Scientist: The starting design is an antibody Fv, a heavy chain (HC) paired with a light chain (LC), set against a discoidin domain-containing protein from Bacteroidales. Before asking how it sits, here are the sequences, numbered sequentially along each chain.

Target: MNKQYQYNGVTTLTDGLKGNGNYKTGRWIAFYRNDMDVTIDLQQPTEISSVAFTTCVEKGDWVFDARGFTVEVSDDGNNFTEVASEEYPAMKESDRNGLYEHKLTFTLVQARYVRVLVPSEKSIPQWHGGRGNSGFLFVDEVTIE

Starting design: VH: QVQLQQSGPELVRPGASVKMSCKASGYDFTDSSIHWVKQRPGQALEWIGMIRPYSDETTLNQKFRGKATLNVDKSSNTAYMQLSSLTSEDSAVYYCARRKDMVLYWGQGTTLTVSS VL: DIQMTQSPASLSASVGETVTITCRASENIYKFLTWYQQKQGKSPQLLVYNANNLAEGVPSRFSGSGSGTQFSLKINSLQPEDFGGYFCQHPGPTADTFGGGTKLEVK

In silico complex, binder last:
Amino acid sequence: MNKQYQYNGVTTLTDGLKGNGNYKTGRWIAFYRNDMDVTIDLQQPTEISSVAFTTCVEKGDWVFDARGFTVEVSDDGNNFTEVASEEYPAMKESDRNGLYEHKLTFTLVQARYVRVLVPSEKSIPQWHGGRGNSGFLFVDEVTIE
Amino acid sequence: QVQLQQSGPELVRPGASVKMSCKASGYDFTDSSIHWVKQRPGQALEWIGMIRPYSDETTLNQKFRGKATLNVDKSSNTAYMQLSSLTSEDSAVYYCARRKDMVLYWGQGTTLTVSS
Amino acid sequence: DIQMTQSPASLSASVGETVTITCRASENIYKFLTWYQQKQGKSPQLLVYNANNLAEGVPSRFSGSGSGTQFSLKINSLQPEDFGGYFCQHPGPTADTFGGGTKLEVK
């Protein structure tokens, strides 16, 4: 069974965003000085092999891309096993504003709970006028397939 | 050398529409959001909305939903705002501003007069 | 939505006096608070950004302070050119919120 979970408008994965200091702004869930760390309950054991999300980058508003992406899974919601992980370099001055798609694919696994960890930028690069400050992380939609 | 040049004054009749422009120069147009702000004579500034030129993402203050429409033309580095169904309440100075490093940098304003 | 409450709405003072204008945010906005001056008939001009950084060319008699929800703009030893309008602004990542403004008039 393939289900998509969304963090925009009228469709929101609210169970995974509690108590994290995040907030909603337009179509985006925003994180500042904080990482996206959400746990999604698929409601039943489900076969999955990928997780994806979209970010927005607007460097003039201190909105920067993710610094990493980790997926963990669990049957009981307490004991999680990492199934995929990736680190991203800090954005370069040549990187354009726009939407950025991030996807991790992994060997098919059955899980009920999926934990998605997406670190935000904590130290804006030296080429930027906001250097040394934390950036905002904007996430639109998390898709689990 | 950074500049936002806004279109000239408008005198219009009630019920009409008007389209204002804001031409950017001196910076990469896609690196900053463009914001629109209303100021009636003797009144506080009122945020209308913003547009992100690269993605065309628009956010409007709920008060201006159905009143204001924001657009950009990246090939000419120009932002536009259209106001519809004008009334005397729409008579104001309208500013565009770019956001850089969390600070607004303002154009010179466009005066709109909606007269009977 | 974040609300900005600016006070006072109007203020009378003499040249040479020291005045303070305040803004309160309805929730924690860290140091994301900007002060602008607006002379009659002109667009706003940047004074202070990130709560306490003076913009280039702004006289040192201006200073900003605060963080979280409480912010102040202080003008020491007022000069004739300092009379006019003052506004605070919270620059959110997708929206802006303005204080109601302060009209600073000569007594």

Colleague: Both chains touch the target. On the heavy side, Asp31 pairs with the target's Lys59, and Arg52 forms salt bridges with the target's Glu58 and Asp61. Tyr54 lies on target Asn97 and Gly98, Glu57 hydrogen-bonds to target Trp28, and Met102 sits against target Asp61 and Trp62. On the light side, Tyr30 and Phe32 meet an aromatic patch around target Tyr32, Trp62 and Phe136, while Pro93 and Thr94 cover target Phe138. All of this is modelled: the structures and the binding outcomes we discuss are computed predictions, not laboratory findings.

Scientist: Take HC Tyr54Phe first. The tyrosine rests on target Asn97 and Gly98. Tell me what losing its hydroxyl does to affinity for the target.

Colleague: Raises it, according to the prediction, so this candidate becomes the current lead. Phe54 keeps its place on Asn97 and Gly98 and also reaches target Cys56, while HC Thr30 gains a hydrogen bond to target Arg96. A likely reason is that a fully nonpolar ring suits this surface better.

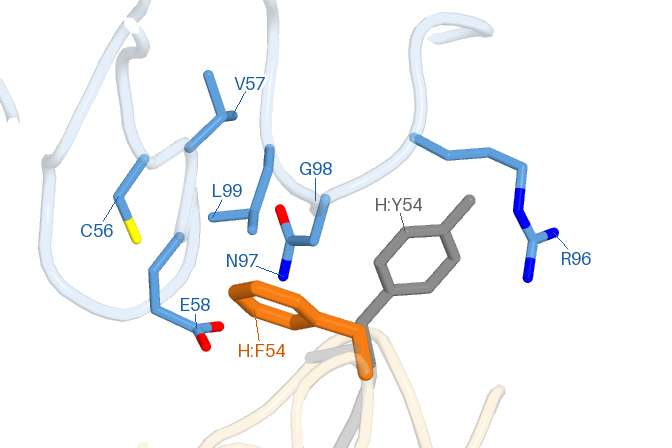
HC Tyr54Phe, with the old side chain in gray, the new one in orange and target residues including Cys56, Asn97 and Gly98 in blue. These views use one predicted model apiece and draw its polar contacts as dashes; only those that persist from model to model count as bonds in the text.

Scientist: Next, a double candidate: HC Glu57Leu with LC Tyr30Thr. Glu57 hydrogen-bonds to target Trp28 and lies against it; Tyr30 covers target Tyr32 and Arg33. In what direction, if any, would the pair move binding?

Colleague: Downward, and by a large predicted margin; the current lead stays. Neither new residue holds a steady contact, the whole pose shifts, and HC Arg52 loses its salt bridge with target Glu58. Leucine can't replace glutamate's hydrogen bond, and threonine lacks tyrosine's ring, but the predictions can't say which loss matters more.

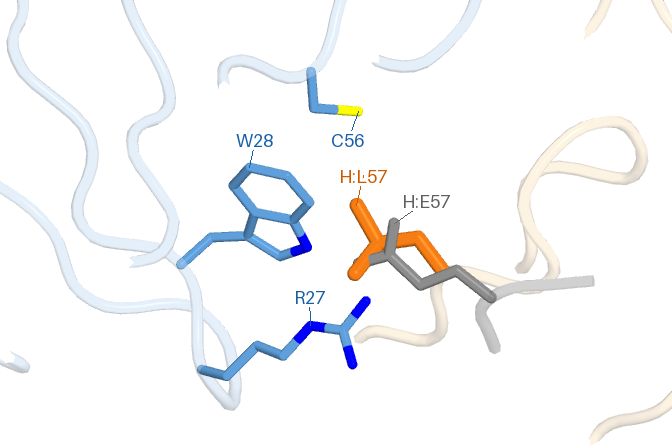
HC Glu57Leu beside target Arg27, Trp28 and Cys56.

Scientist: What about HC Arg52Gln? That arginine pairs with target Glu58 and Asp61. Does the variant outperform the current lead at binding?

Colleague: No, it is predicted to underperform, so it is set aside. Gln52 hydrogen-bonds to the backbone of target Gly21 instead, and the pose shifts. HC Asp31 picks up a salt bridge with target Lys59, yet HC Glu57 loses its bond to target Trp28. The probable reason is charge: glutamine is neutral and can't form salt bridges with the two acids.

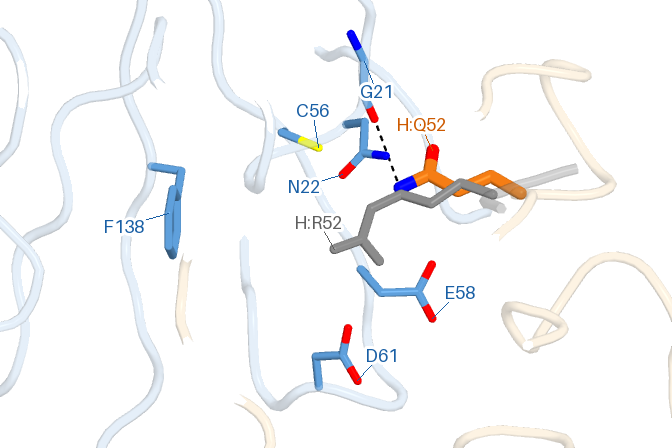
HC Arg52Gln, with target Gly21, Glu58 and Asp61 among the residues drawn.

Scientist: Now HC Ser33Asn. The serine only grazes target Glu58 and Asp61. What's the binding verdict?

Colleague: Unfavorable: weaker binding is predicted, and the current lead is unchanged. Asn33 still makes only slight contact with Glu58, and HC Asp101 now touches target Gly129. Those contacts don't explain the drop.

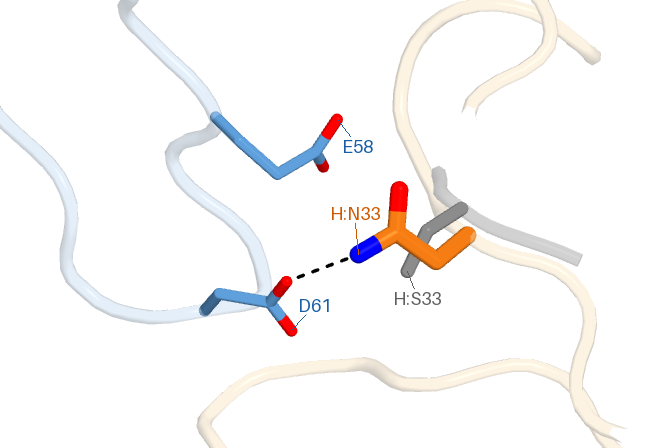
HC Ser33Asn near target Glu58 and Asp61.

Scientist: Try the same position differently: HC Ser33Thr, together with LC Thr94Val. The light-chain threonine hydrogen-bonds to target Thr25 and rests on it. Does this candidate retain less affinity than the current lead?

Colleague: No, it is expected to hold more, and it takes over as the current lead. Thr33 now lies against target Glu58 and hydrogen-bonds to Asp61. Val94 gives up the hydrogen bond but touches both target Thr25 and Phe138. The added methyl on one chain and the nonpolar side chain on the other may both help, though the pair doesn't separate them.

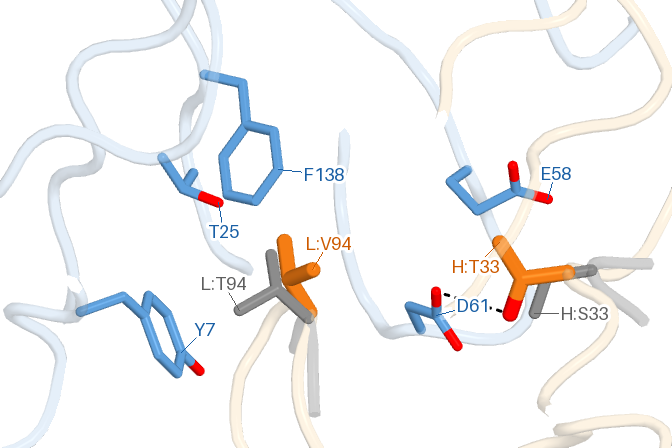
HC Ser33Thr and LC Thr94Val, with target Thr25, Glu58, Asp61 and Phe138 among the residues drawn.

Scientist: Back to position 54, with HC Phe54Leu plus LC Ala95Leu. The phenylalanine covers target Asn97, Gly98 and Leu99; the alanine has no steady contact. Tell me what the pair does to affinity.

Colleague: Lowers it, by prediction, so neither substitution is kept. Leu54 holds on to Asn97 alone, and Leu95 just grazes target Thr14. HC Thr33 also loses its hydrogen bond to target Asp61. The missing aromatic ring is a plausible cause, but Leu95 could share the blame.

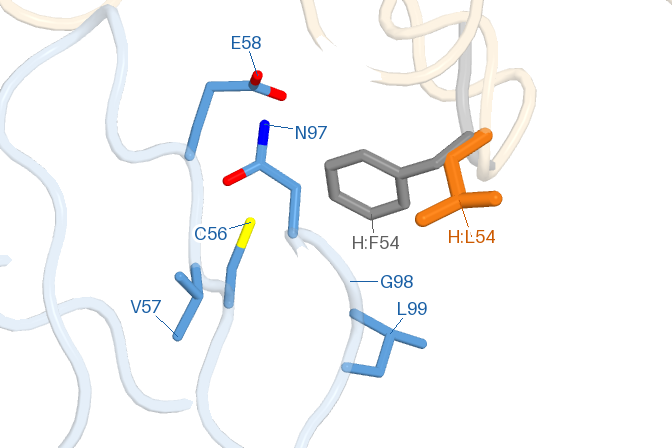
HC Phe54Leu, with target Asn97, Gly98 and Leu99 among the residues drawn.

Scientist: Consider HC Asp31Glu. In the current lead, the aspartate's backbone hydrogen-bonds to target Asn97. In what direction, if any, does the longer acid move binding?

Colleague: No clear direction; predicted binding stays about where it was, and the lead does too. Glu31 keeps the backbone bond and adds a salt bridge with target Lys59 and contact with Arg96. Meanwhile, HC Thr33 loses its hydrogen bond to target Asp61 and LC Val94 comes away from Phe138. The gains and losses may roughly cancel.

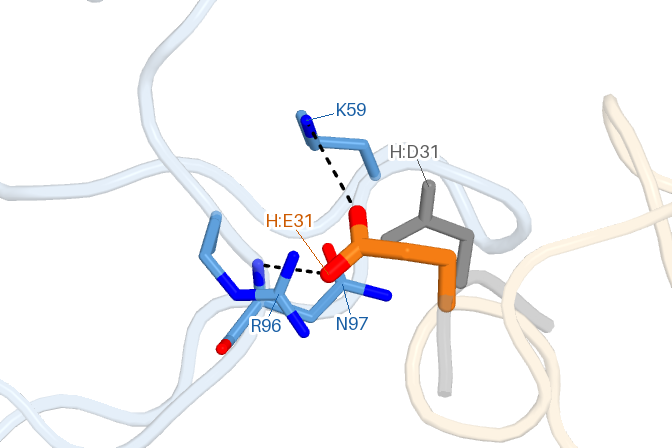
HC Asp31Glu beside target Lys59, Arg96 and Asn97.

Scientist: Here's another pair: HC Phe54Leu with LC Pro93Arg. Phe54 covers target Asn97, Gly98 and Leu99, and Pro93 lies against target Tyr23, Phe136 and Phe138. Does it outperform the current lead?

Colleague: No, it is predicted to underperform badly, and the lead holds. The model gives no trustworthy placement for this variant, so there are no new contacts to read. Putting a charged arginine among aromatic residues is a likely problem, though Leu54 came along too and its share is unknown.

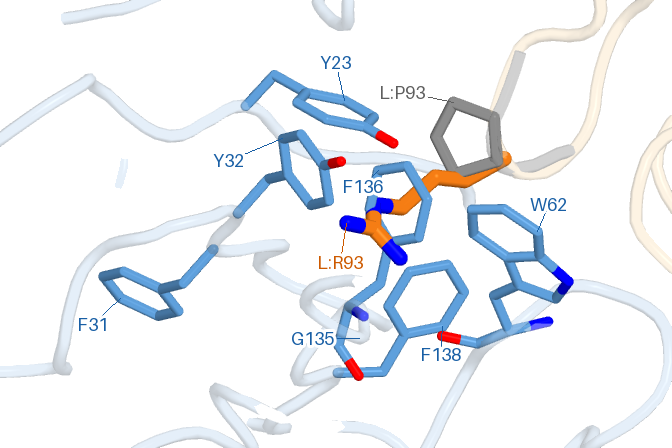
LC Pro93Arg laid onto the earlier design's pose, with target Tyr23, Phe136 and Phe138 among the residues drawn.

Scientist: How about HC Ser32Leu? The serine makes only light contact with target Glu58 and Asn97. What's the verdict?

Colleague: Indifferent: no real change is predicted, so the current lead remains. Leu32 still makes only light contact, now with Gly60 as well as Glu58 and Asn97. The position seems to sit at the margin of the interface, where a larger nonpolar side chain finds little to gain.

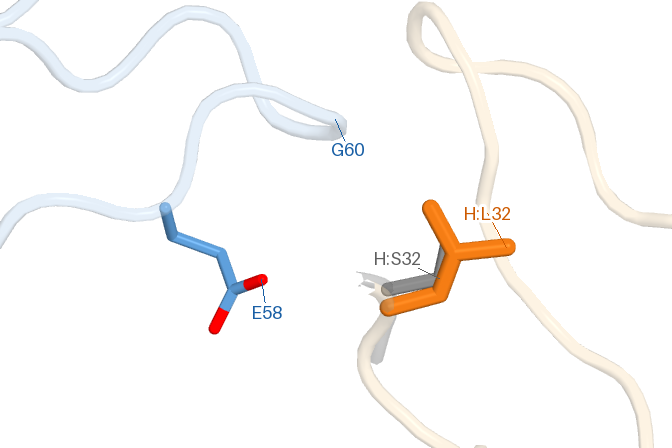
HC Ser32Leu near target Glu58 and Gly60.

Scientist: Then HC Asp31Phe with HC Asp101Thr. Both aspartates work through their backbones, Asp31 bonding to target Asn97 and Asp101 to target Gly60. Does this candidate retain less affinity than the current lead?

Colleague: Yes, far less by prediction, and it goes no further. Again the model can't place the variant reliably, so the contacts don't explain the fall, and the two substitutions can't be told apart.

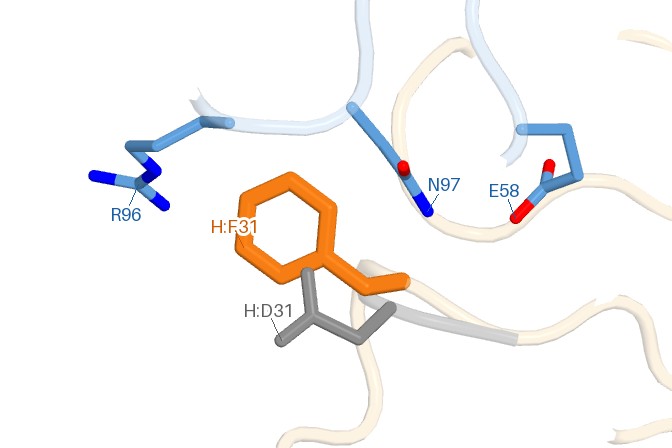
HC Asp31Phe laid onto the earlier design's pose, with target Glu58, Arg96 and Asn97.

Scientist: Now HC Thr33His, again with LC Ala95Leu. Thr33 lies on target Glu58 and hydrogen-bonds to Asp61, while Ala95 has no steady contact. Tell me what that does to affinity.

Colleague: Lowers it sharply, in the prediction; the current lead survives. Curiously, His33 touches both Glu58 and Asp61 and keeps a hydrogen bond to Asp61, while Leu95 finds nothing steady. But the pose shifts, and HC Glu57 loses its bond to target Trp28. Histidine's bulk may be what disturbs the fit, though Leu95 can't be cleared.

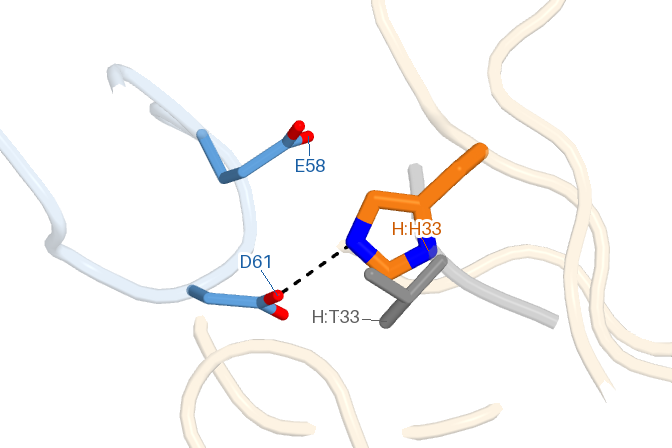
HC Thr33His beside target Glu58 and Asp61.

Scientist: Look at HC Asp101Asn alone. The aspartate's backbone bonds to the backbone of target Gly60. In what direction, if any, would the swap move binding?

Colleague: Upward, the model predicts, and this becomes the current lead. The backbone bond stays, and Asn101 adds hydrogen bonds to target Trp62 and to the backbone of Gly129 and Gly130. The likely reason is that a neutral amide suits this polar pocket better than a negative charge.

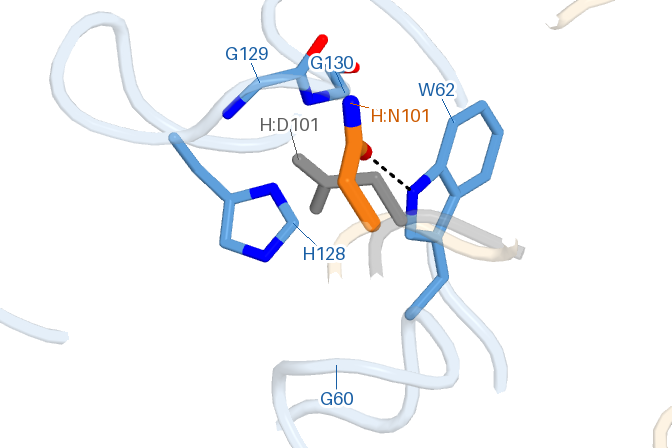
HC Asp101Asn, with target Gly60, Trp62, Gly129 and Gly130 among the residues drawn.

Scientist: Two positions back, HC Arg99His. The arginine has a salt bridge with target Asp61. Does the variant outperform the current lead?

Colleague: No, the two are predicted to perform about alike, so the lead isn't replaced. His99 trades the salt bridge for a hydrogen bond to Asp61 and rests against it. Either polar side chain can apparently satisfy that acid.

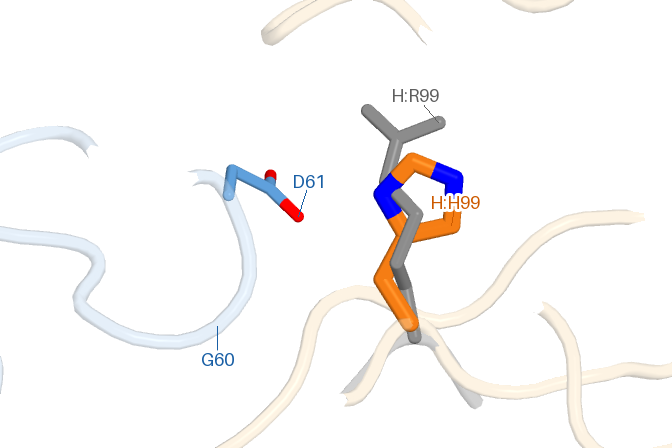
HC Arg99His beside target Gly60 and Asp61.

Scientist: And HC Thr33Ser, which undoes an earlier substitution? In the current lead, Thr33 lies against target Glu58. What's the verdict?

Colleague: Indifferent: predicted binding is about the same, and the threonine stays. Ser33 hydrogen-bonds to target Asp61 instead, and HC Arg52 now touches Glu58. Both residues are small and carry a hydroxyl, which probably makes them interchangeable here.

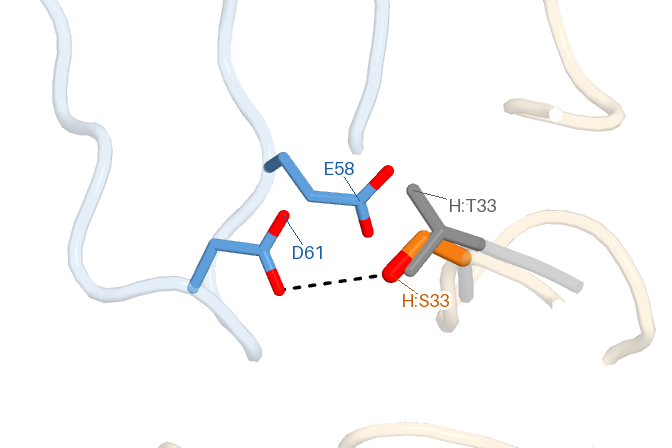
HC Thr33Ser beside target Glu58 and Asp61.

Scientist: With two acids nearby, HC Thr33Arg looks tempting. Thr33 only rests on target Glu58. Does the variant retain less affinity than the current lead?

Colleague: Yes, far less is predicted, and the lead stands. Arg33 does form salt bridges with both Glu58 and Asp61. However, HC Arg52 loses its own bridge to Asp61, and HC Asn101 loses its contacts with target Gly129. Probably the second arginine competes with the first for the same acids.

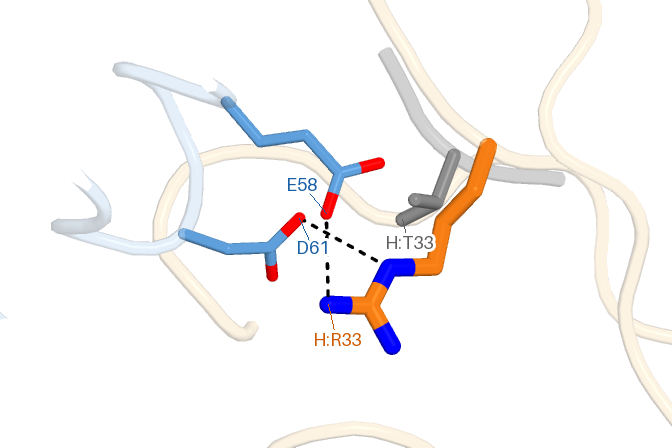
HC Thr33Arg beside target Glu58 and Asp61.

Scientist: What of HC Lys100Tyr? The lysine merely brushes target Gly60. Tell me what the aromatic does to affinity.

Colleague: Leaves it essentially unchanged, by prediction, so the lysine remains. Tyr100 settles more fully on Gly60, but HC Asn101 loses its hydrogen bond to the backbone of target Gly129. One may offset the other.

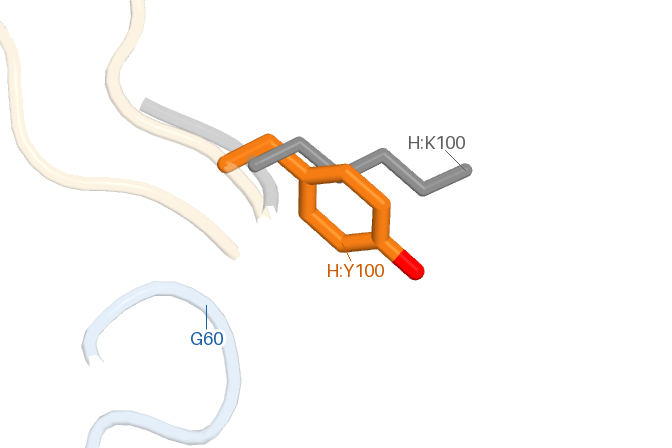
HC Lys100Tyr beside target Gly60.

Scientist: And HC Thr59Trp? That threonine has no steady contact with the target. In what direction, if any, would the substitution move binding?

Colleague: Downward, the model predicts, and the current lead is kept. Trp59 does gain contact with target Thr25 and Gly26, so the contacts don't explain the loss.

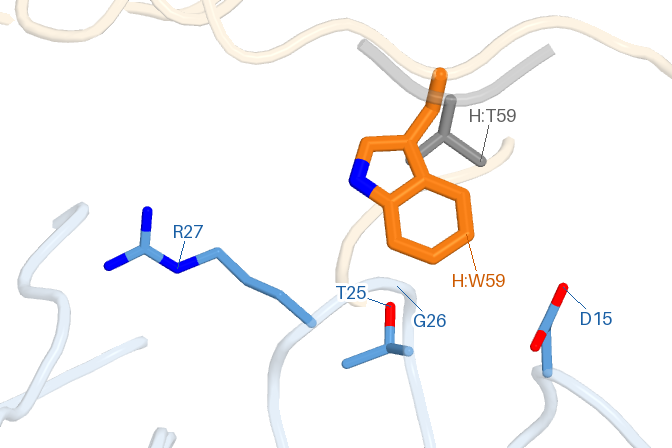
HC Thr59Trp, with target Thr25 and Gly26 among the residues drawn.

Scientist: Where does that leave the design?

Colleague: The overall best is the candidate with HC Ser33Thr, HC Tyr54Phe, HC Asp101Asn and LC Thr94Val, predicted to bind far more strongly than the start.

Final design: VH: QVQLQQSGPELVRPGASVKMSCKASGYDFTDSTIHWVKQRPGQALEWIGMIRPFSDETTLNQKFRGKATLNVDKSSNTAYMQLSSLTSEDSAVYYCARRKNMVLYWGQGTTLTVSS VL: DIQMTQSPASLSASVGETVTITCRASENIYKFLTWYQQKQGKSPQLLVYNANNLAEGVPSRFSGSGSGTQFSLKINSLQPEDFGGYFCQHPGPVADTFGGGTKLEVK

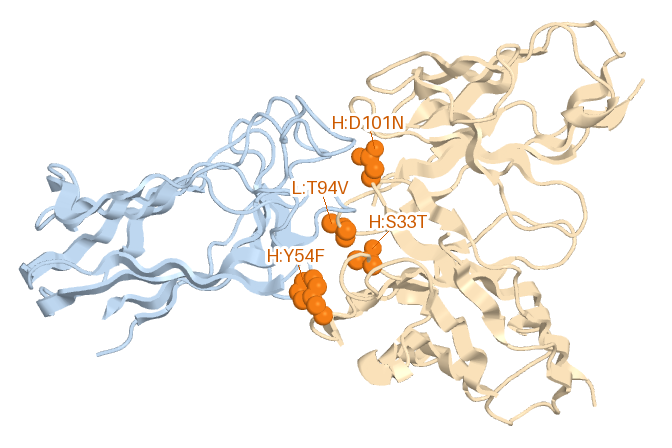
The whole final complex, with the target in pale blue, the binder in pale orange and the side chains that differ from the start as orange spheres.

Scientist: So what does this target want from a binder?

Colleague: The predictions favor a positive charge at HC 52, facing target Glu58 and Asp61; neutral glutamine does worse there. They favor a small hydroxyl residue at HC 33. Serine and threonine are about equal in the later background, asparagine is worse and arginine much worse, so adding charge beside those acids isn't automatically useful.

At HC 54, phenylalanine beats tyrosine over target Asn97 and Gly98. Leucine appears only in losing pairs, so the case against it is suggestive. At HC 101, asparagine is preferred for its polar contacts with target Trp62, Gly129 and Gly130.

Scientist: And the rest?

Colleague: Keeping HC Glu57 near target Trp28 and LC Tyr30 on target Tyr32 and Arg33 looks prudent, though they were only changed together. On the light chain, proline at 93 and valine at 94 give a nonpolar edge near target Tyr23; arginine at 93 is best avoided, with the caveat that it was tried only alongside Leu54. HC 32, 99 and 100 tolerate the swaps tried, as does HC 31 for glutamate. Tryptophan at HC 59 is disfavored. The broad lesson is that a new contact is worth having only if it leaves the existing network intact, and even then the predictions may not reward it.